# Stepwise mutation of a nanobody against a DUF5659 protein

The starting design was a 118-residue nanobody (VHH) that had no reliably defined position on its target, a DUF5659 domain-containing protein from Candidatus Kaiserbacteria bacterium CG17_big_fil_post_rev_8_21_14_2_50_51_7. All structures and outcomes described here were computed rather than measured, and experiments might show different effects on binding.

Target sequence, possibly a single domain of the protein: MTTDLTIKDIYFCSALLTMGAELDSVDRRDPQHIRFKFKGGDELKEIESEWINGTLTGSLSDYAESIRKIKSLIHARE

Starting nanobody: QVQLVESGGGLVQAGGSLRLSCVVSGSSIDDYMVGWYRQAPGKQRELVAAIIGGRFNSYVDSVKGRFTISKDNAKKTVYLQMNSLKPEDTADYFCNLHDPLDDSINVWGQGTQVTVSS

Predicted structure:
């Protein structure tokens, strides 16, 4: 299952990477609304629930790497 | 005109607890990364914990299980609850607000001293 995210959801995209979710693709058809699509089904639903409830917890160093990766993908031309 | 004011530091014996507060004016804490850093004398300032986008609570390994980051949006305040304090936690603690997407947004507080005696 693919989670469709806008550019304003960068923190959530980075949290998904930090929790081990696998990025499927990046949709750049609307450059103001870049979308990150993730592989997975039920694992993504659990992470999203913890995110919404403010209970998601993870490694700060892993999150720092995830943010850098997402920023690089936003600025990449592929 | 974002300003950060820390408070709650002090002297405490090892094993004790303190709660630090960081009051954020001029901005929403849910739009940024708000983090606690610490700096011991002669050492580099290091990131300890952060709440990202108001929803993701992150810690370095050395404080995990002992420190808890939290927020109160009504008071525009980010907290660091520090339990089971050790002498090596002695440092100046600084609050930071930054946007990982916009390097021009990076604001620091003045710091609050935490001293843990044995």
């Amino acid at each position: 299952m693919t989670t469709d995210l806008t550019i304003k959801d960068i923190y959530f995209c980075s949290a998904l990477l930090t929790m081990g979710a696998e990025l499927d693709s990046v949709d750049r058809r609307d450059p103001q609304h870049i979308r990150f699509k993730f592989k997975g089904g039920d694992e993504l639903k659990e992470i999203e629930s913890e995110w919404i409830n403010g209970t998601l917890t993870g490694s700060l160093s892993d999150y720092a790497e995830s943010i850098r990766k997402i920023k690089s993908l936003i600025h990449a031309r592929e | 005109q974002v300003q950060l004011v820390e408070s709650g530091g002090g002297l405490v014996q090892a094993g004790g607890s303190l709660r630090l507060s960081c009051v954020v004016s001029g901005s929403s804490i849910d739009d940024y990364m708000v983090g606690w850093y610490r700096q011991a004398p002669g050492k580099q300032r290091e990131l300890v914990a952060a709440i990202i986008g108001g929803r993701f609570n992150s810690y370095v390994d050395s404080v995990k299980g002992r420190f808890t980051i939290s927020k109160d949006n009504a008071k525009k305040t980010v907290y660091l609850q520090m339990n089971s304090l050790k002498p090596e936690d002695t440092a100046d603690y600084f609050c930071n607000l930054h946007d990982p997407l916009d390097d021009s947004i990076n604001v620091w507080g003045q710091g609050t001293q935490v001293t843990v005696s044995s």

Residues are numbered sequentially along each chain, not by an antibody scheme. All mutations were in the nanobody, and each variant was built on and compared with the best design so far, called the reference.

## 1. N57D

N57D replaced a neutral CDR2 amide, which had no assignable target partner, with a carboxylate of similar shape. The variant underperformed in silico and was discarded. Its placement remained uncertain, so no contact explained the decline.

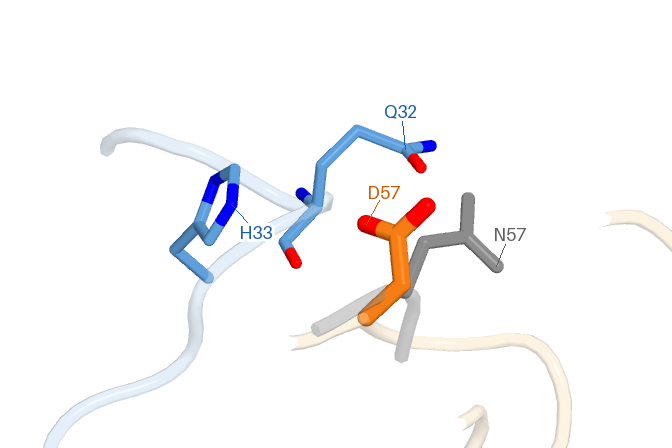
N57D near target Q32 and H33, with the old binder laid onto the new pose, the old side chain gray, the new one orange and target residues blue. The close-ups each come from a single predicted structure, whose polar contacts are dashed; the discussion ignores those that don't recur across predictions.

## 2. D99N

D99N removed a negative charge from CDR3, at another residue without established contacts. Predicted affinity was essentially unchanged, and D99 was kept. Neutralizing this side chain did not settle the nanobody on the target.

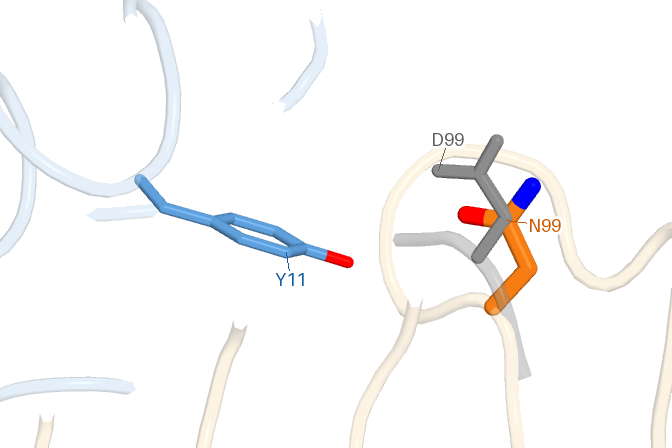
D99N shown with target Y11.

## 3. G53D

G53D put an acidic side chain on a CDR2 glycine with no known partner. The mutation was expected to reduce affinity and was dropped. The added charge or lost backbone freedom may have been unfavorable, but the complex was too uncertain to tell.

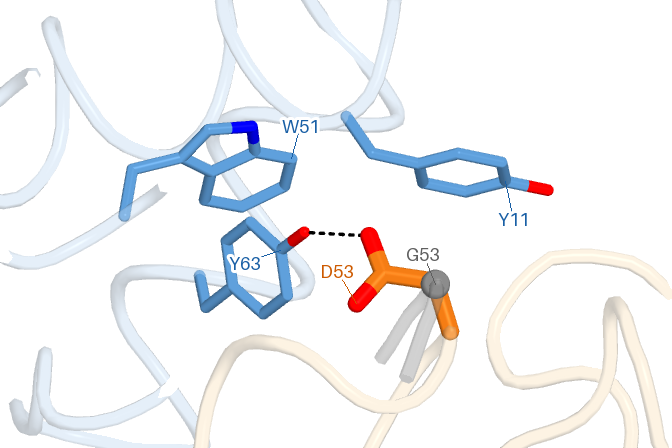
G53D shown with target Y11, W51 and Y63.

## 4. S58N

S58N exchanged a small CDR2 hydroxyl, whose contacts were undefined, for a larger amide. This variant fell below the reference in silico and was rejected. No dependable binding mode emerged to suggest why.

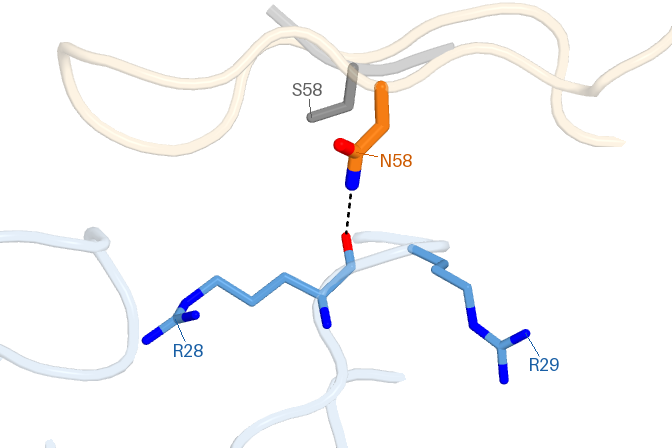
S58N near target R28 and R29, with the old binder laid onto the new pose.

## 5. F56G+Y59F

F56G+Y59F removed an aromatic ring and a phenolic hydroxyl from CDR2, where neither residue had a settled partner. Together they were expected to reduce affinity, and neither was retained. Losing the ring may have cost useful nonpolar surface, though the pose stayed unresolved and the two effects were inseparable.

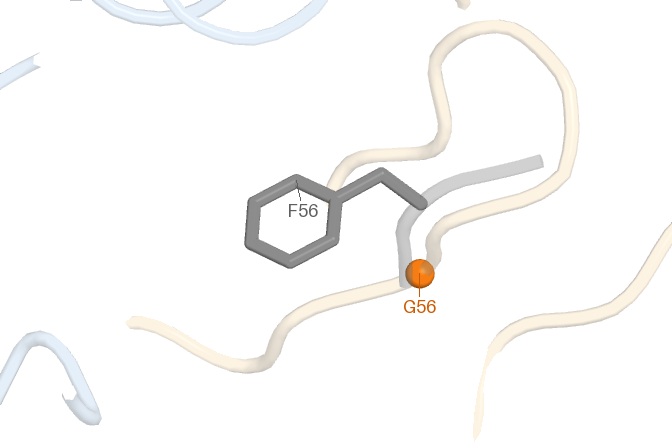
F56G with the old binder laid onto the new pose and no target residue close enough to draw.

## 6. F56L+S58I

F56L+S58I placed branched aliphatic side chains at two CDR2 positions that lacked assigned contacts. The pair underperformed in silico and was set aside. With no credible interface, the loss could not be traced to either mutation.

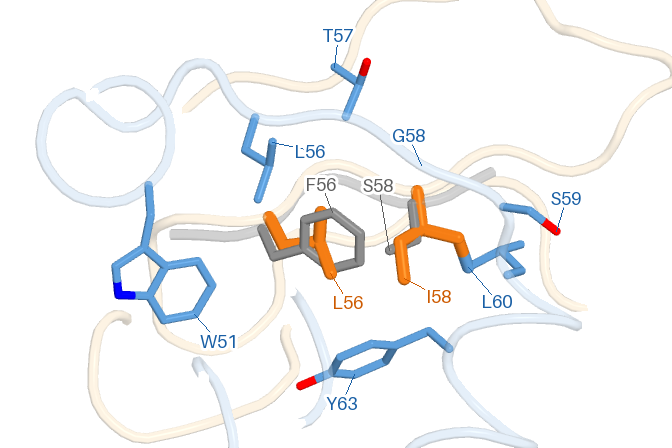
F56L+S58I shown with target W51, L56, T57, G58, S59, L60 and Y63.

## 7. Y59R

Y59R swapped a CDR2 aromatic ring of undetermined contacts for a flexible, positively charged side chain. Predicted affinity declined, so the tyrosine stayed. The variant's orientation was too uncertain to supply a reason.

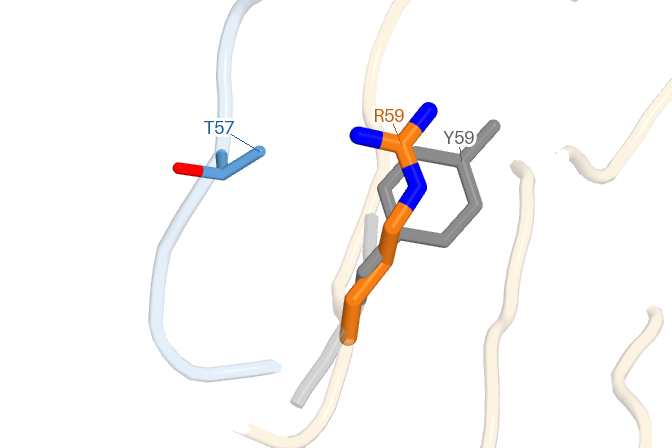
Y59R near target T57, with the old binder laid onto the new pose.

## 8. N57M

N57M made a polar CDR2 residue, still without a defined partner, longer and nonpolar. The variant performed on a par with the reference in silico and was not adopted. Added hydrophobicity here did not anchor the nanobody.

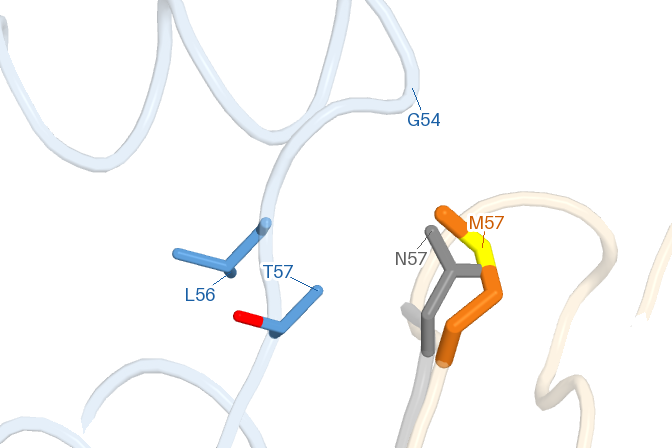
N57M shown with target G54, L56 and T57.

## 9. F56H+S58F

F56H+S58F introduced a smaller, more polar ring and a bulky nonpolar one into CDR2, replacing residues with no established contacts. The combination was expected to reduce affinity and was abandoned. Again, no reliable complex was available to explain the result.

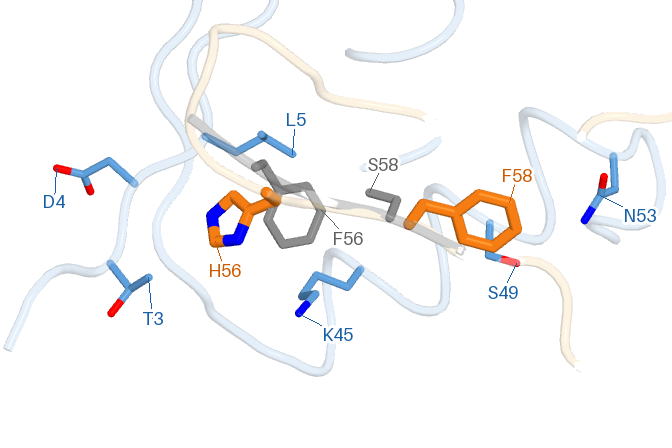
F56H+S58F near target T3, D4, L5, K45, S49 and N53, with the old binder laid onto the new pose.

## 10. I52V+L101F

I52V+L101F shortened a CDR2 side chain by one carbon and added an aromatic ring to CDR3. Neither original residue had assignable contacts. The variant outperformed the starting design in silico and became the reference.

The nanobody now had a well-defined pose. Its V52 rested against target Y11 and Y63, while its F101 lay among target I10, Y11, I67, I70 and K71, all helical residues. A broad ring plausibly suited this largely nonpolar patch, although the two mutations were not separated and shared the credit.

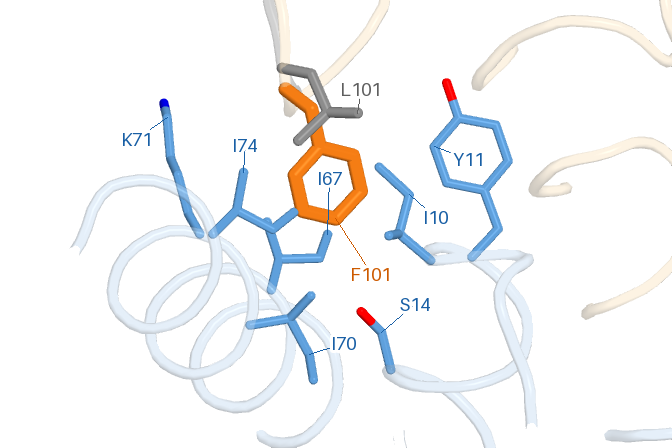
L101F shown with target I10, Y11, S14, I67, I70, K71 and I74.

## 11. P100E

P100E replaced a rigid CDR3 residue with a flexible acid. The proline had packed against target Y11 and I67, and its backbone had hydrogen-bonded to target K71. The mutation was expected to reduce affinity sharply and was rejected.

The defined pose was lost. In this background, the proline's rigidity may have been needed to hold the neighboring F101 against the target helices.

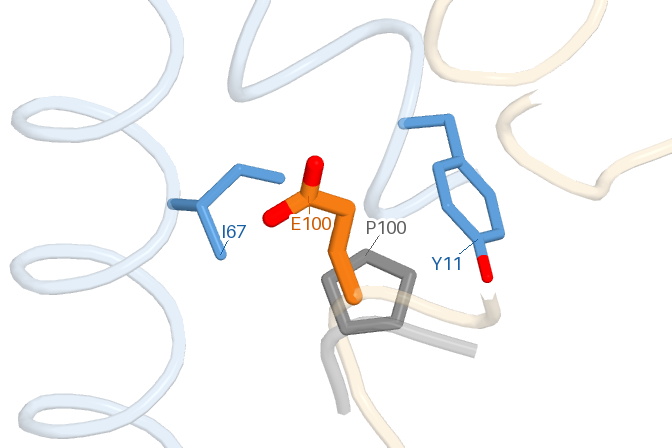
P100E shown with target Y11 and I67.

## 12. D30N

D30N neutralized a CDR1 residue that had made no persistent contact with the target. Predicted affinity stayed about level, and the reference was unchanged. The asparagine found no lasting partner either, consistent with a position outside the interface.

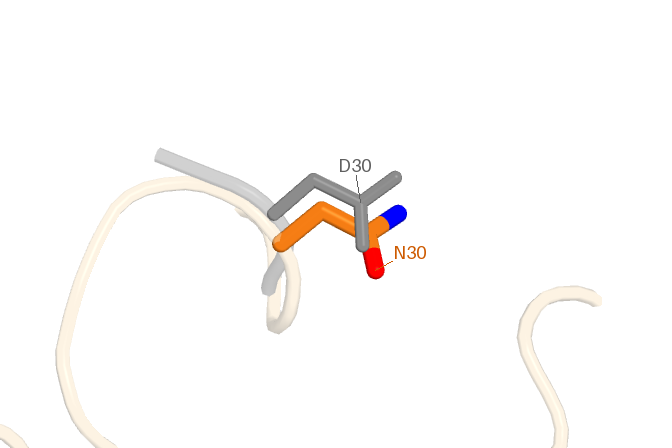
D30N with no target residue close enough to draw.

## 13. N57H+S58I

N57H+S58I altered adjacent CDR2 residues. Nanobody N57 had hydrogen-bonded to the backbone of target G54 and paired main chain to main chain with target L56 and G58, while nanobody S58 had touched target L60. The variant outperformed the reference in silico, and both mutations were carried forward.

Nanobody H57 kept the main-chain pairing and exchanged the bond to target G54 for one to the backbone of target L56. Nanobody I58 packed against target G58 and Y63. Elsewhere, nanobody M33 reached target Y63, and nanobody F56 reached target M19. Isoleucine favors extended backbones and may have supported pairing with the target's short strand. However, S58I had also been part of the unsuccessful variant 6, and neither mutation was tested alone.

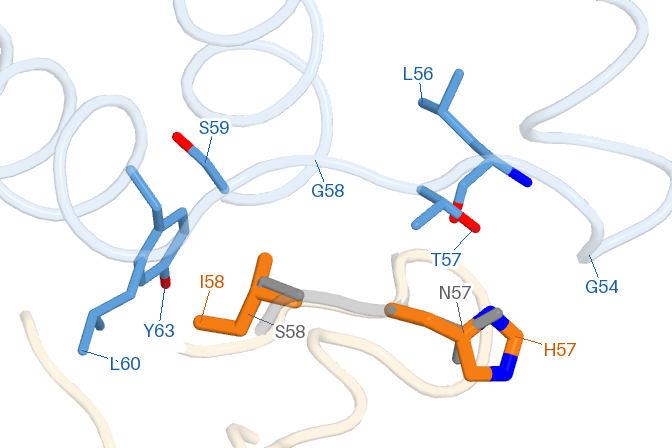
N57H+S58I shown with target G54, L56, T57, G58, S59, L60 and Y63.

## 14. F56I

F56I replaced a CDR2 ring with a smaller, β-branched side chain. The phenylalanine had nestled among target A15, T18, M19, W51 and Y63 on the helices, and L56, T57 and G58 in the loop and strand. The variant underperformed severely in silico and was discarded.

It no longer held a definite position on the target. Hydrophobicity alone seemed insufficient, probably because this site needed the size and flat shape of phenylalanine. The earlier variants carrying glycine, leucine or histidine here agreed with that reading, although each included a second mutation.

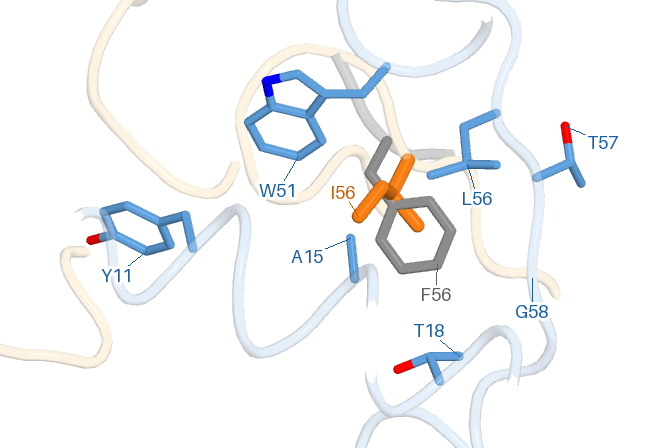
F56I with target Y11, A15, T18, W51, L56, T57 and G58, the variant laid onto the earlier design's pose.

## 15. P100E

P100E was introduced into the reference that now carried H57 and I58. As before, the proline had lain against target Y11 and I67, with a backbone hydrogen bond to target K71. The mutation was expected to enhance affinity, and the variant became the reference.

Nanobody E100 formed a salt bridge with target K71 and a hydrogen bond to target Y63. Its backbone bonded to target Y11 and K71, and it packed against target Y11, Y63 and I67. Nanobody F101 also extended its contacts to target I74. Only N57H+S58I distinguished this background from that of variant 11. A more firmly seated CDR2 may have made the proline's rigidity dispensable, letting glutamate exploit the nearby lysine and tyrosine.

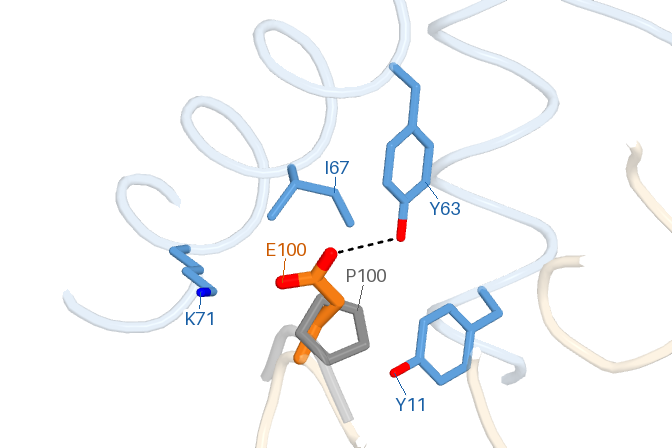
P100E shown with target Y11, Y63, I67 and K71.

## 16. V52I+E100M

V52I+E100M restored the original CDR2 isoleucine and made the CDR3 acid nonpolar. Nanobody V52 had touched target Y11 and Y63, while E100 had packed against target Y11, Y63 and I67 and made polar bonds with Y11, Y63 and K71. Predicted affinity fell steeply, and both mutations were rejected.

Nanobody I52 kept the valine's partners, but M100 merely packed against target A64 and I67. Nanobody I58 gained contact with target L60, whereas nanobody M33, Y59 and V60 lost their packing against target Y63, T57 and L60, respectively. Losing the salt bridge and hydrogen bonds was a plausible cause, but the bulkier isoleucine could also have shifted the interface.

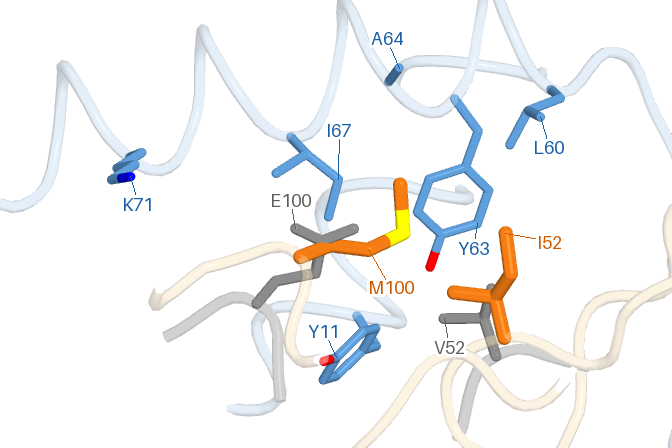
V52I+E100M shown with target Y11, L60, Y63, A64, I67 and K71.

## 17. G53A

G53A added a methyl group to a CDR2 glycine that had only grazed target W51. The variant outperformed the reference in silico and was retained.

Nanobody A53 packed against both target Y11 and W51. The methyl probably filled a small gap beside these aromatic rings. Such a site would suit the larger, charged aspartate of variant 3 less well, although that mutation was made before the pose was defined.

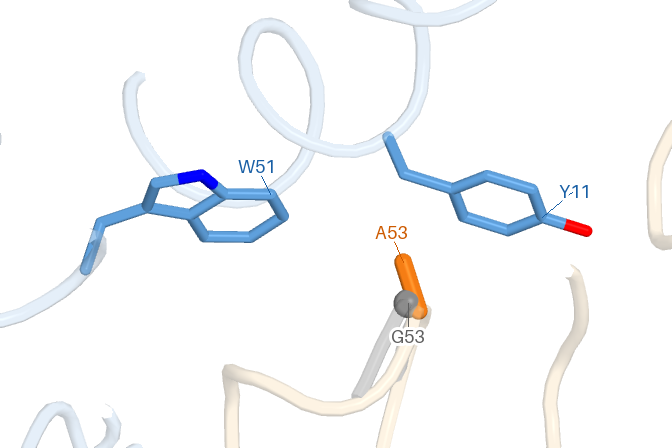
G53A shown with target Y11 and W51.

## What the predictions favor at this target

Variant 17 was the best design overall. It carried I52V+G53A+N57H+S58I+P100E+L101F, far outperformed the starting nanobody in silico, and had a confidently modelled interface.

Final nanobody: QVQLVESGGGLVQAGGSLRLSCVVSGSSIDDYMVGWYRQAPGKQRELVAAIVAGRFHIYVDSVKGRFTISKDNAKKTVYLQMNSLKPEDTADYFCNLHDEFDDSINVWGQGTQVTVSS

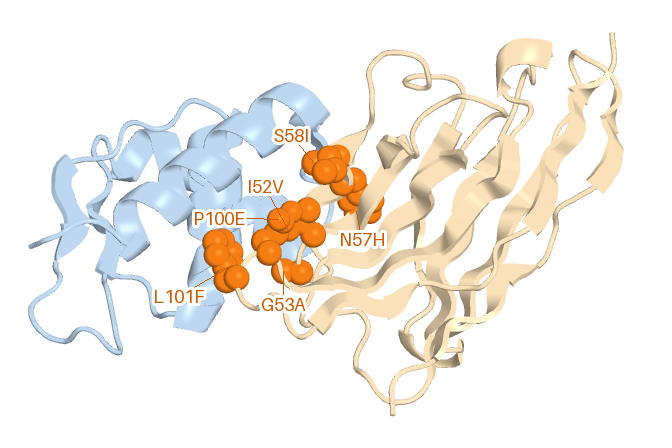
The final complex, with the target pale blue, the nanobody pale orange and side chains that differ from the start as orange spheres.

The predictions favor two aromatic anchors on the nanobody. F56 occupied the site around target A15, T18, M19, W51 and Y63, while F101, introduced together with V52, covered the helical patch around target I10, Y11, I67, I70 and I74. Small nonpolar residues, V52 and A53, suited the space beside target Y11, W51 and Y63.

They also favor a CDR2 backbone that pairs with the target's short strand and its flanks. Nanobody H57 and Y59 bonded to the main chain of target L56, G58 and L60, with I58 packing alongside. With that segment in place, glutamate was preferred at nanobody position 100, facing target K71 and Y63. Supporting contacts came from nanobody M33 on target Y63, R55 on target W51 and the I52 backbone, D99 on target Y11, and framework L47 and V60 on target L60.

The predictions argue against replacing nanobody F56 with a smaller side chain, combining I52 with M100, or removing P100 without the accompanying CDR2 changes. More tentatively, since the pose was then undefined, they disfavor aspartate at nanobody positions 53 and 57, asparagine at 58 and arginine at 59.